Side-chain edits to a minibinder against an archaeal AsnC-type helix-turn-helix protein

A surface that sets aromatic and aliphatic side chains beside basic ones requires a binder to cover nonpolar groups while keeping the nearby charges paired or solvated. This site on an HTH asnC-type domain-containing protein from Thermoprotei posed that problem for a 73-residue helical minibinder. All structures and binding outcomes were computed rather than measured.

Target sequence: MSEVDEKDLKILEVLQEEGGITFVELGKRLNMSPSTAYIRVRRLRQMGLIKKVVSIIDYQRLGYKVRAFIFVKVEPKKLEQVAKELSEIDNVLQIQDITGEPSLLVQVIARDNEHLAQILDHIGKIDGVLSTNTMIALRTLKESYRIKLT

Starting binder: HLTRGEKIQAALEEFQSNMAELPPDFSKLLAEEVAQAPGGRAARAIAEELAEDYEMFTQQIVDDYERQLEAAQ

Here is the predicted structure of the unmutated complex.
């Protein structure tokens, strides 16, 4: 981590927007040779600063019409077990260990309200889940996978 | 401002430079990473990954050269 320089930060900034950019184009943008860009990106992957490269999918157009945020109250001693079981549920996109009450914030994507109800029933049956409080997102007004790094 | 012929020559020179840098840069990278590898299995995995990346990288350089030639038309 401590050996990340300004050129590395500029590379990461570009990759947040264009994960599939070629090393030739990356090098042109940042005034470095393609092989230098490759070497730097490879090092950043090996350090774990680049975790993976994936596509962002428009789930709504694929028929996943409901996004929900579920506050899950968990027995204190069972937090790790509940989080592991939640991680195995399809359509769970994210699980956050949050401060305050409730203990976990879970983001899910579902086809419709009936499918969401099935997911909620599954979560409610997990040993250690005390209660859930579900908020359905009406619209996504901003969804960003980038911040300024330089 | 470059003429069509000057754009084509510049593209060729860039292609040649990028291709000439690949073998020594990848050899250095391989040597450095193998030296830090914890064992022969890890060293082999590094060599296999870099060989695949070398092929991908040569294709990117060729594709960019072809795009520059097309743009100069």
């Amino acid at each position: 981590m401590s050996e990340v320089d300004e050129k590395d930060l500029k590379i990461l900034e570009v990759l947040q927007e264009e994960g599939g950019i070629t090393f030739v184009e990356l090098g042109k943008r940042l005034n470095m040779s393609p092989s230098t860009a490759y070497i730097r990106v490879r090092r950043l992957r090996q350090m774990g600063l680049i975790k993976k490269v994936v596509s962002i999918i428009d789930y709504q157009r694929l028929g996943y019409k409901v996004r929900a945020f579920i506050f899950v109250k968990v027995e204190p001693k069972k937090l790790e077990q509940v989080a592991k079981e939640l991680s195995e549920i399809d359509n769970v996109l994210q699980i956050q260990d949050i401060t305050g009450e409730p203990s976990l914030l879970v983001q899910v994507i579902a086809r419709d309200n009936e499918h969401l109800a099935q997911i909620l029933d599954h979560i409610g049956k997990i040993d250690g889940v005390l209660s859930t409080n579900t908020m359905i997102a009406l619209r996504t007004l901003k969804e960003s996978y980038r911040i300024k790094l330089t | 401002h470059l003429t069509r012929g000057e754009k084509i020559q510049a593209a060729l020179e860039e292609f040649q430079s990028n291709m000439a840098e690949l073998p020594p840069d990848f050899s250095k990278l391989l040597a450095e990473e193998v030296a830090q590898a914890p064992g022969g299995r890890a060293a082999r995995a590094i060599a296999e990954e870099l060989a695949e990346d070398y092929e991908m990288f040569t294709q990117q350089i060729v594709d960019d050269y072809e795009r520059q030639l097309e743009a100069a038309q």

In round 1, the L50→N variant was predicted to bind far more weakly than the starting design. Binder L50, in helix 2, had packed against target R42, and the variant could not be placed reliably. A polar amide probably suited the arginine's aliphatic stem less well than leucine.

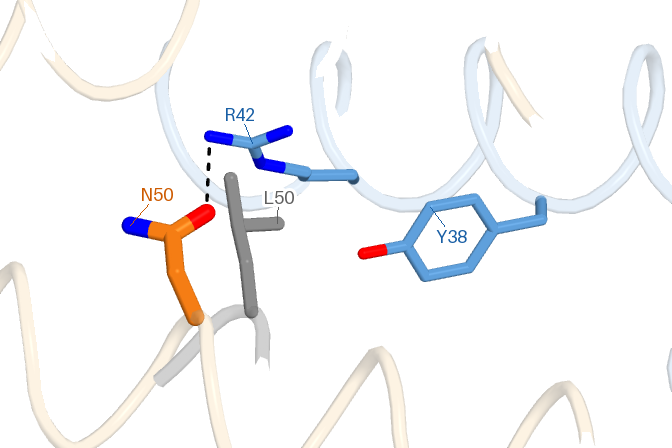
L50→N beside target Y38 and R42, with the old side chain gray, the new one orange and target residues blue. Only one of the repeated predictions is pictured each time, with dashes for its possible hydrogen bonds; the text counts only contacts that most of the models share.

Round 2 flagged D53→Q for a possible large loss of predicted affinity. In helix 2, binder D53 had packed against and hydrogen-bonded to target Y38 while forming a salt bridge with R42. No dependable complex emerged, perhaps because glutamine removed the charge and lengthened the side chain.

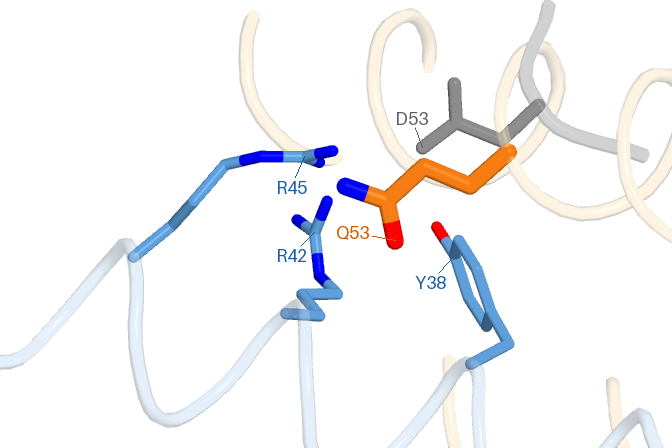
D53→Q overlaid on the earlier pose, with target Y38, R42 and R45.

In round 3, our calculations indicated that E49→R/L50→F strongly disfavored complex formation. Both helix 2 residues had engaged target R42, E49 by a salt bridge and L50 by packing. Charge repulsion or aromatic bulk could have explained the variant's uncertain placement.

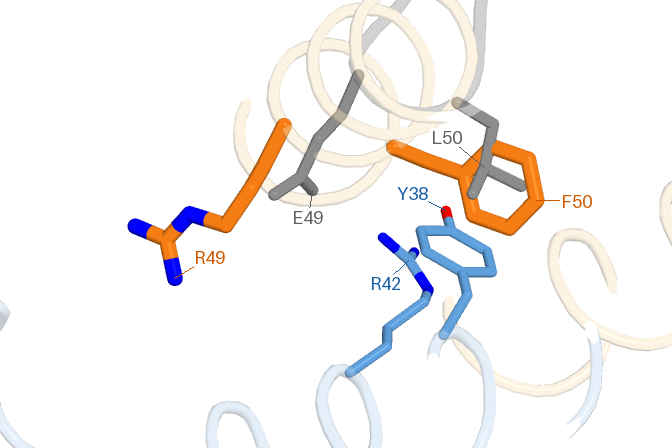
E49→R/L50→F with target Y38 and R42.

Once D25→H/F57→H was introduced in round 4, the design became a far weaker binder in the model, with no settled orientation. Binder D25, in helix 1, had hydrogen-bonded to target S35 and packed against I39. Binder F57, in helix 2, had covered target F23, P34, S35 and Y38. Histidine may have been a poor substitute at either position.

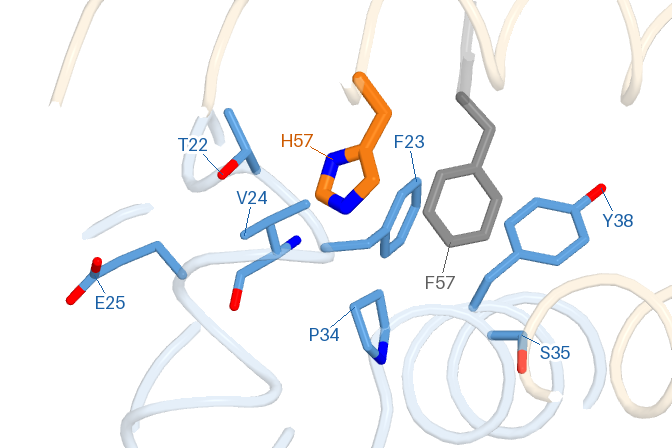
F57→H overlaid on the earlier pose, with target residues including F23, P34, S35 and Y38.

Given L22→S/F57→L in round 5, predicted binding rose. In helix 1, binder L22 had made no persistent contact, whereas S22 grazed target S35. Binder L57 retained target F23, P34 and Y38 but lost S35. Elsewhere, binder I61 gained packing against target P34, while binder E14 and L29 lost their contacts with target K28 and R42, respectively. Leucine may have preserved nonpolar coverage that histidine could not, although neither edit was tested alone. Both were carried forward.

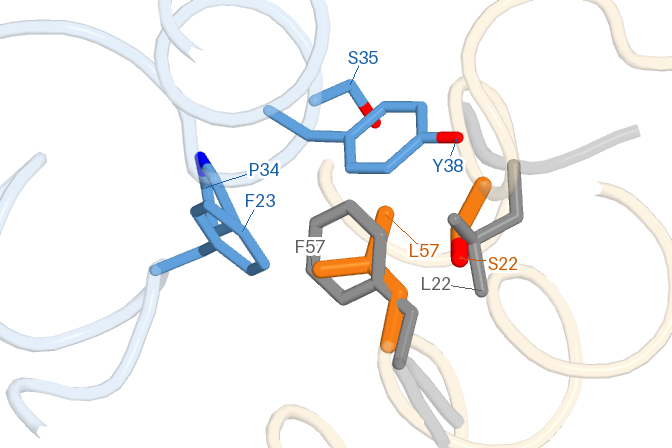
L22→S/F57→L with target F23, P34, S35 and Y38.

In round 6, the Q68→R variant was predicted to bind far more weakly than the best design so far. Binder Q68, in helix 2, had only brushed target K28. Repulsion from that lysine was conceivable, but so marginal a contact did not explain the absence of a reliable complex.

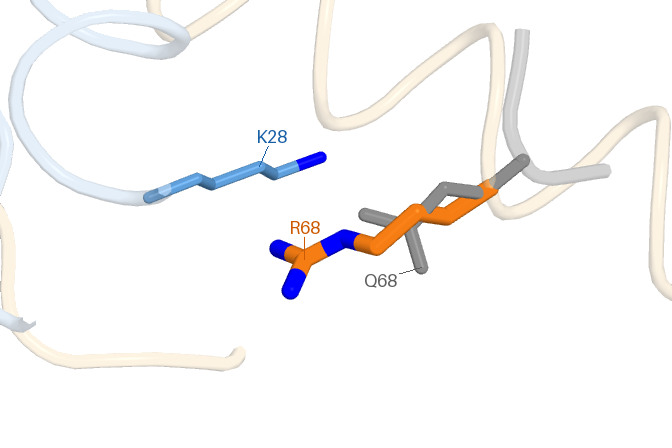
Q68→R overlaid on the earlier pose, with target K28.

Round 7 flagged E33→W/M56→S for a possible large loss of computed affinity. Binder E33, in helix 1, had formed a salt bridge with target R42 and a hydrogen bond with Q46, and binder M56, in helix 2, had rested against target F23. The variant's position was unresolved, plausibly through loss of the charge pair, the nonpolar cover or both.

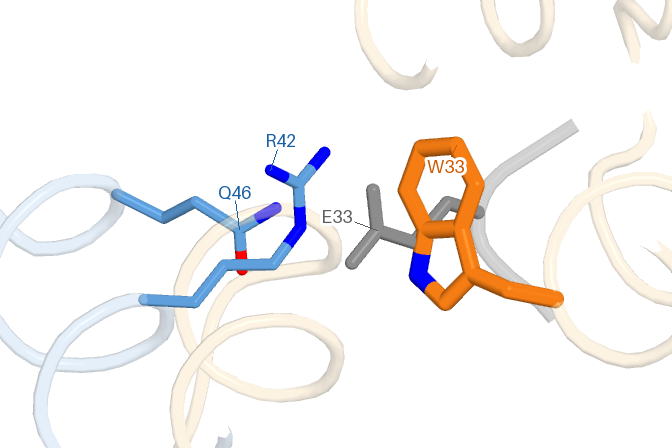
E33→W overlaid on the earlier pose, with target R42 and Q46.

In round 8, our calculations indicated that P23→S strongly favored complex formation. Binder P23, in helix 1, had grazed target S35, and serine made no lasting contact. However, binder E14 regained its salt bridge with target K28, and binder D25 and L29 gained packing against target S35 and Y38, respectively. Proline restricts the backbone and lacks an amide hydrogen, so its removal may have let the helix seat better. The edit was carried forward.

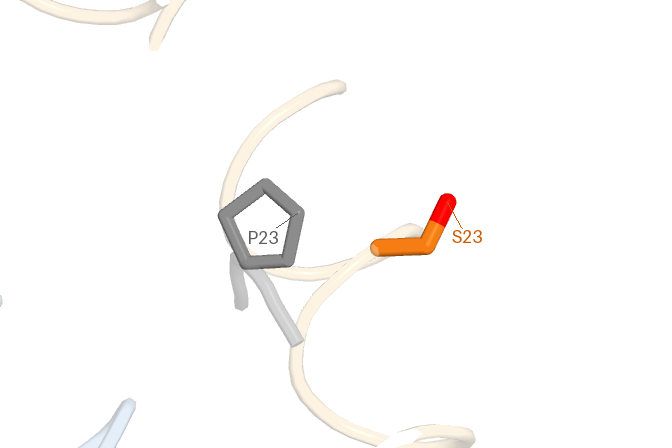
P23→S with the two binders superposed and no target residue close enough to be drawn.

Once L50→D/Q60→N was introduced in round 9, the design became a far weaker predicted binder and could not be positioned reliably. In helix 2, binder L50 had packed against target Y38 and R42, while binder Q60 had lain against target T22 and hydrogen-bonded to the F23 backbone. Aspartate probably sacrificed nonpolar packing despite its complementary charge, and the shorter asparagine may have failed to reach the backbone.

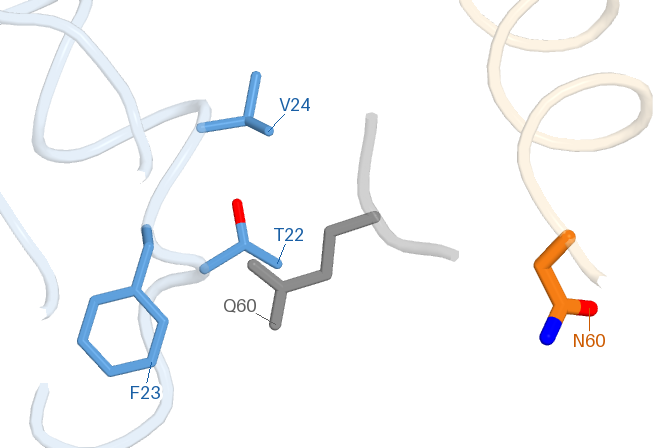
Q60→N overlaid on the earlier pose, with target T22, F23 and V24.

Given I8→E in round 10, modelled binding stayed about level. Neither side chain at this helix 1 position contacted the target persistently, so the added charge apparently found no partner. The edit was not kept.

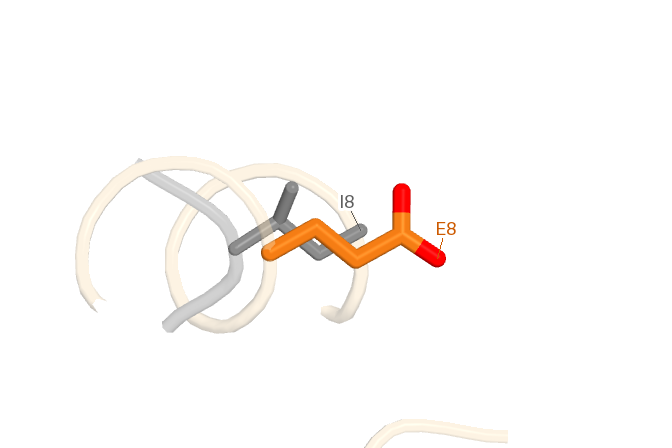
I8→E, with no target residue close enough to be drawn.

In round 11, the A47→S variant was predicted to bind on par with the best design so far. This helix 2 position made no lasting target contact with or without the hydroxyl, and alanine was retained.

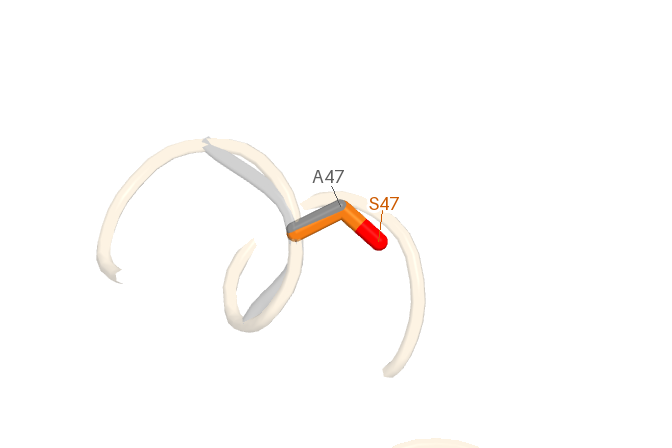
A47→S, with no target residue within drawing range.

Round 12 flagged S27→K as possibly making no difference to predicted affinity. Neither residue at this helix 1 position engaged the target steadily, which may explain why a positive charge was tolerated. Serine was retained.

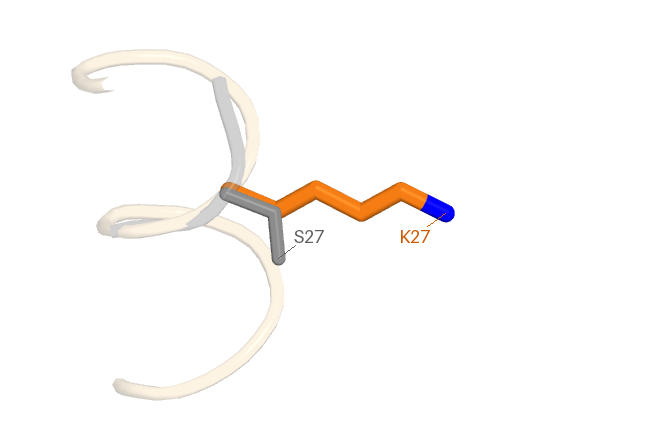
S27→K, with no target residue near enough to be shown.

In round 13, our calculations indicated that Q68→R, now in the S23 background, was roughly neutral toward complex formation. Binder R68 placed a like charge near target K28, which glutamine had only brushed, and binder E14 lost its salt bridge to that lysine. The contrast with round 6 suggested that P23→S had made the interface more tolerant. The arginine was not kept.

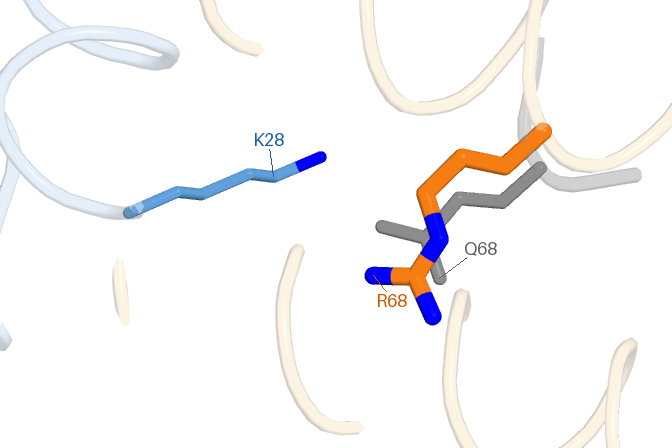
Q68→R with target K28.

Once N18→Q was introduced in round 14, predicted binding became neither appreciably tighter nor weaker. Both amides packed against target P34 from helix 1, so the extra methylene seemed to matter little. Asparagine was retained.

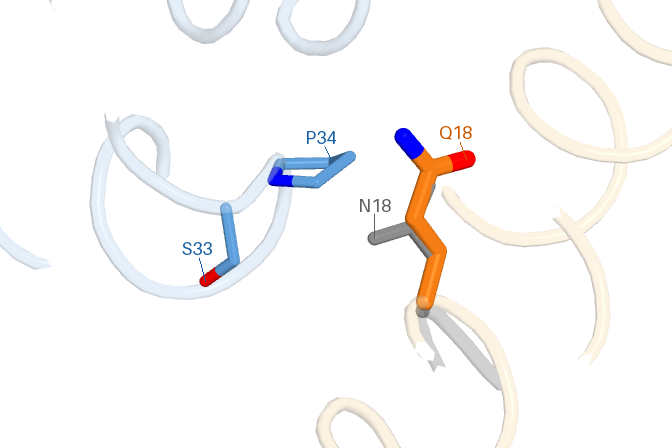
N18→Q with target S33 and P34.

Given E33→R/I61→T in round 15, computed binding dropped sharply, and no trustworthy complex emerged. Binder E33 had packed and paired with target R42 and hydrogen-bonded to Q46, while binder I61, in helix 2, had covered target P34. Charge reversal, a smaller and more polar neighbor for the proline, or both could have been responsible.

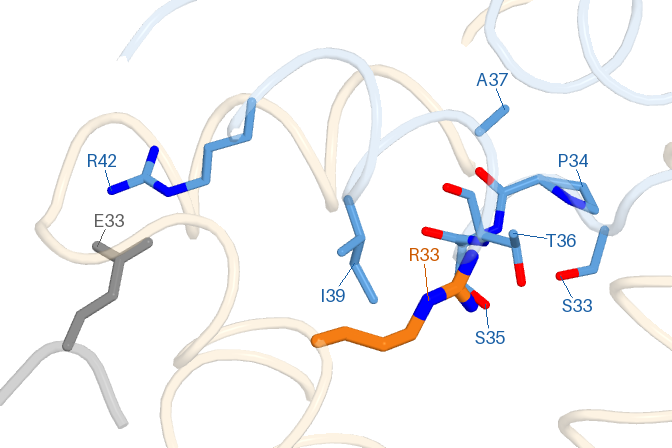
E33→R overlaid on the earlier pose, with target residues including P34, S35, I39 and R42.

In round 16, the E21→T/E49→W variant was predicted to bind far more weakly than the best design so far. Binder E21, in helix 1, had hydrogen-bonded to target S33, and binder E49 had formed a salt bridge with target R42. Removing either carboxylate, or adding the bulky indole, might have caused the variant's uncertain placement.

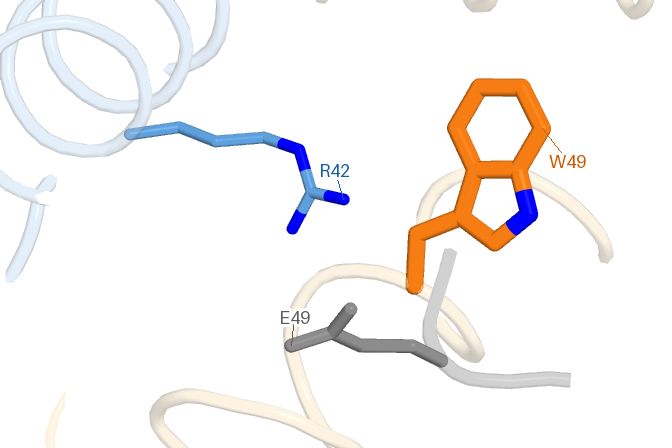
E49→W overlaid on the earlier pose, with target R42.

The best design overall carried L22→S/P23→S/F57→L. Its interface was modelled with confidence, and it was predicted to bind far better than the starting design.

Final binder: HLTRGEKIQAALEEFQSNMAESSPDFSKLLAEEVAQAPGGRAARAIAEELAEDYEMLTQQIVDDYERQLEAAQ

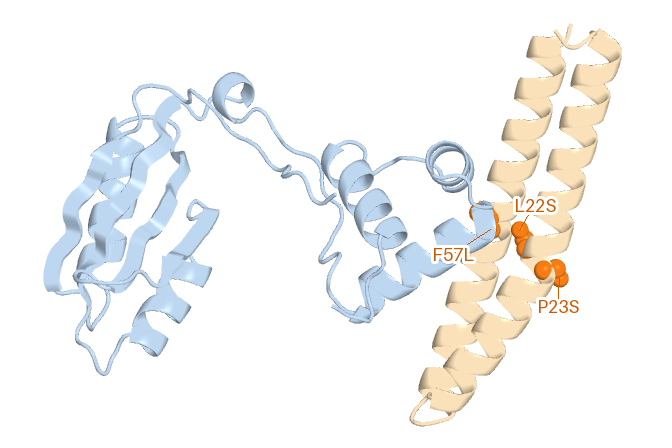
The whole final complex, with the target pale blue, the binder pale orange and side chains that differ from the start as orange spheres.

Taken together, the predictions favored acidic side chains around the target's basic residues: binder E33 and E49 at R42, and binder E14 and D64 at K28, although the E14 bridge appeared dispensable. They favored nonpolar cover from binder F26, L29 and L50 on target Y38, and from binder M56, L57 and I61 across target F23 and P34. Hydrogen bonds linked binder E21, D25, D53 and Q60 to target S33, S35, Y38 and the F23 backbone, respectively.

Single edits most directly supported leucine at binder position 50, aspartate at 53 and serine over proline at 23, while the other preferences rested on paired edits or modelled contacts alone. The predictions argued against removing or reversing negative charge near target R42, putting polar residues at the nonpolar packing positions and, depending on background, adding positive charge beside target K28.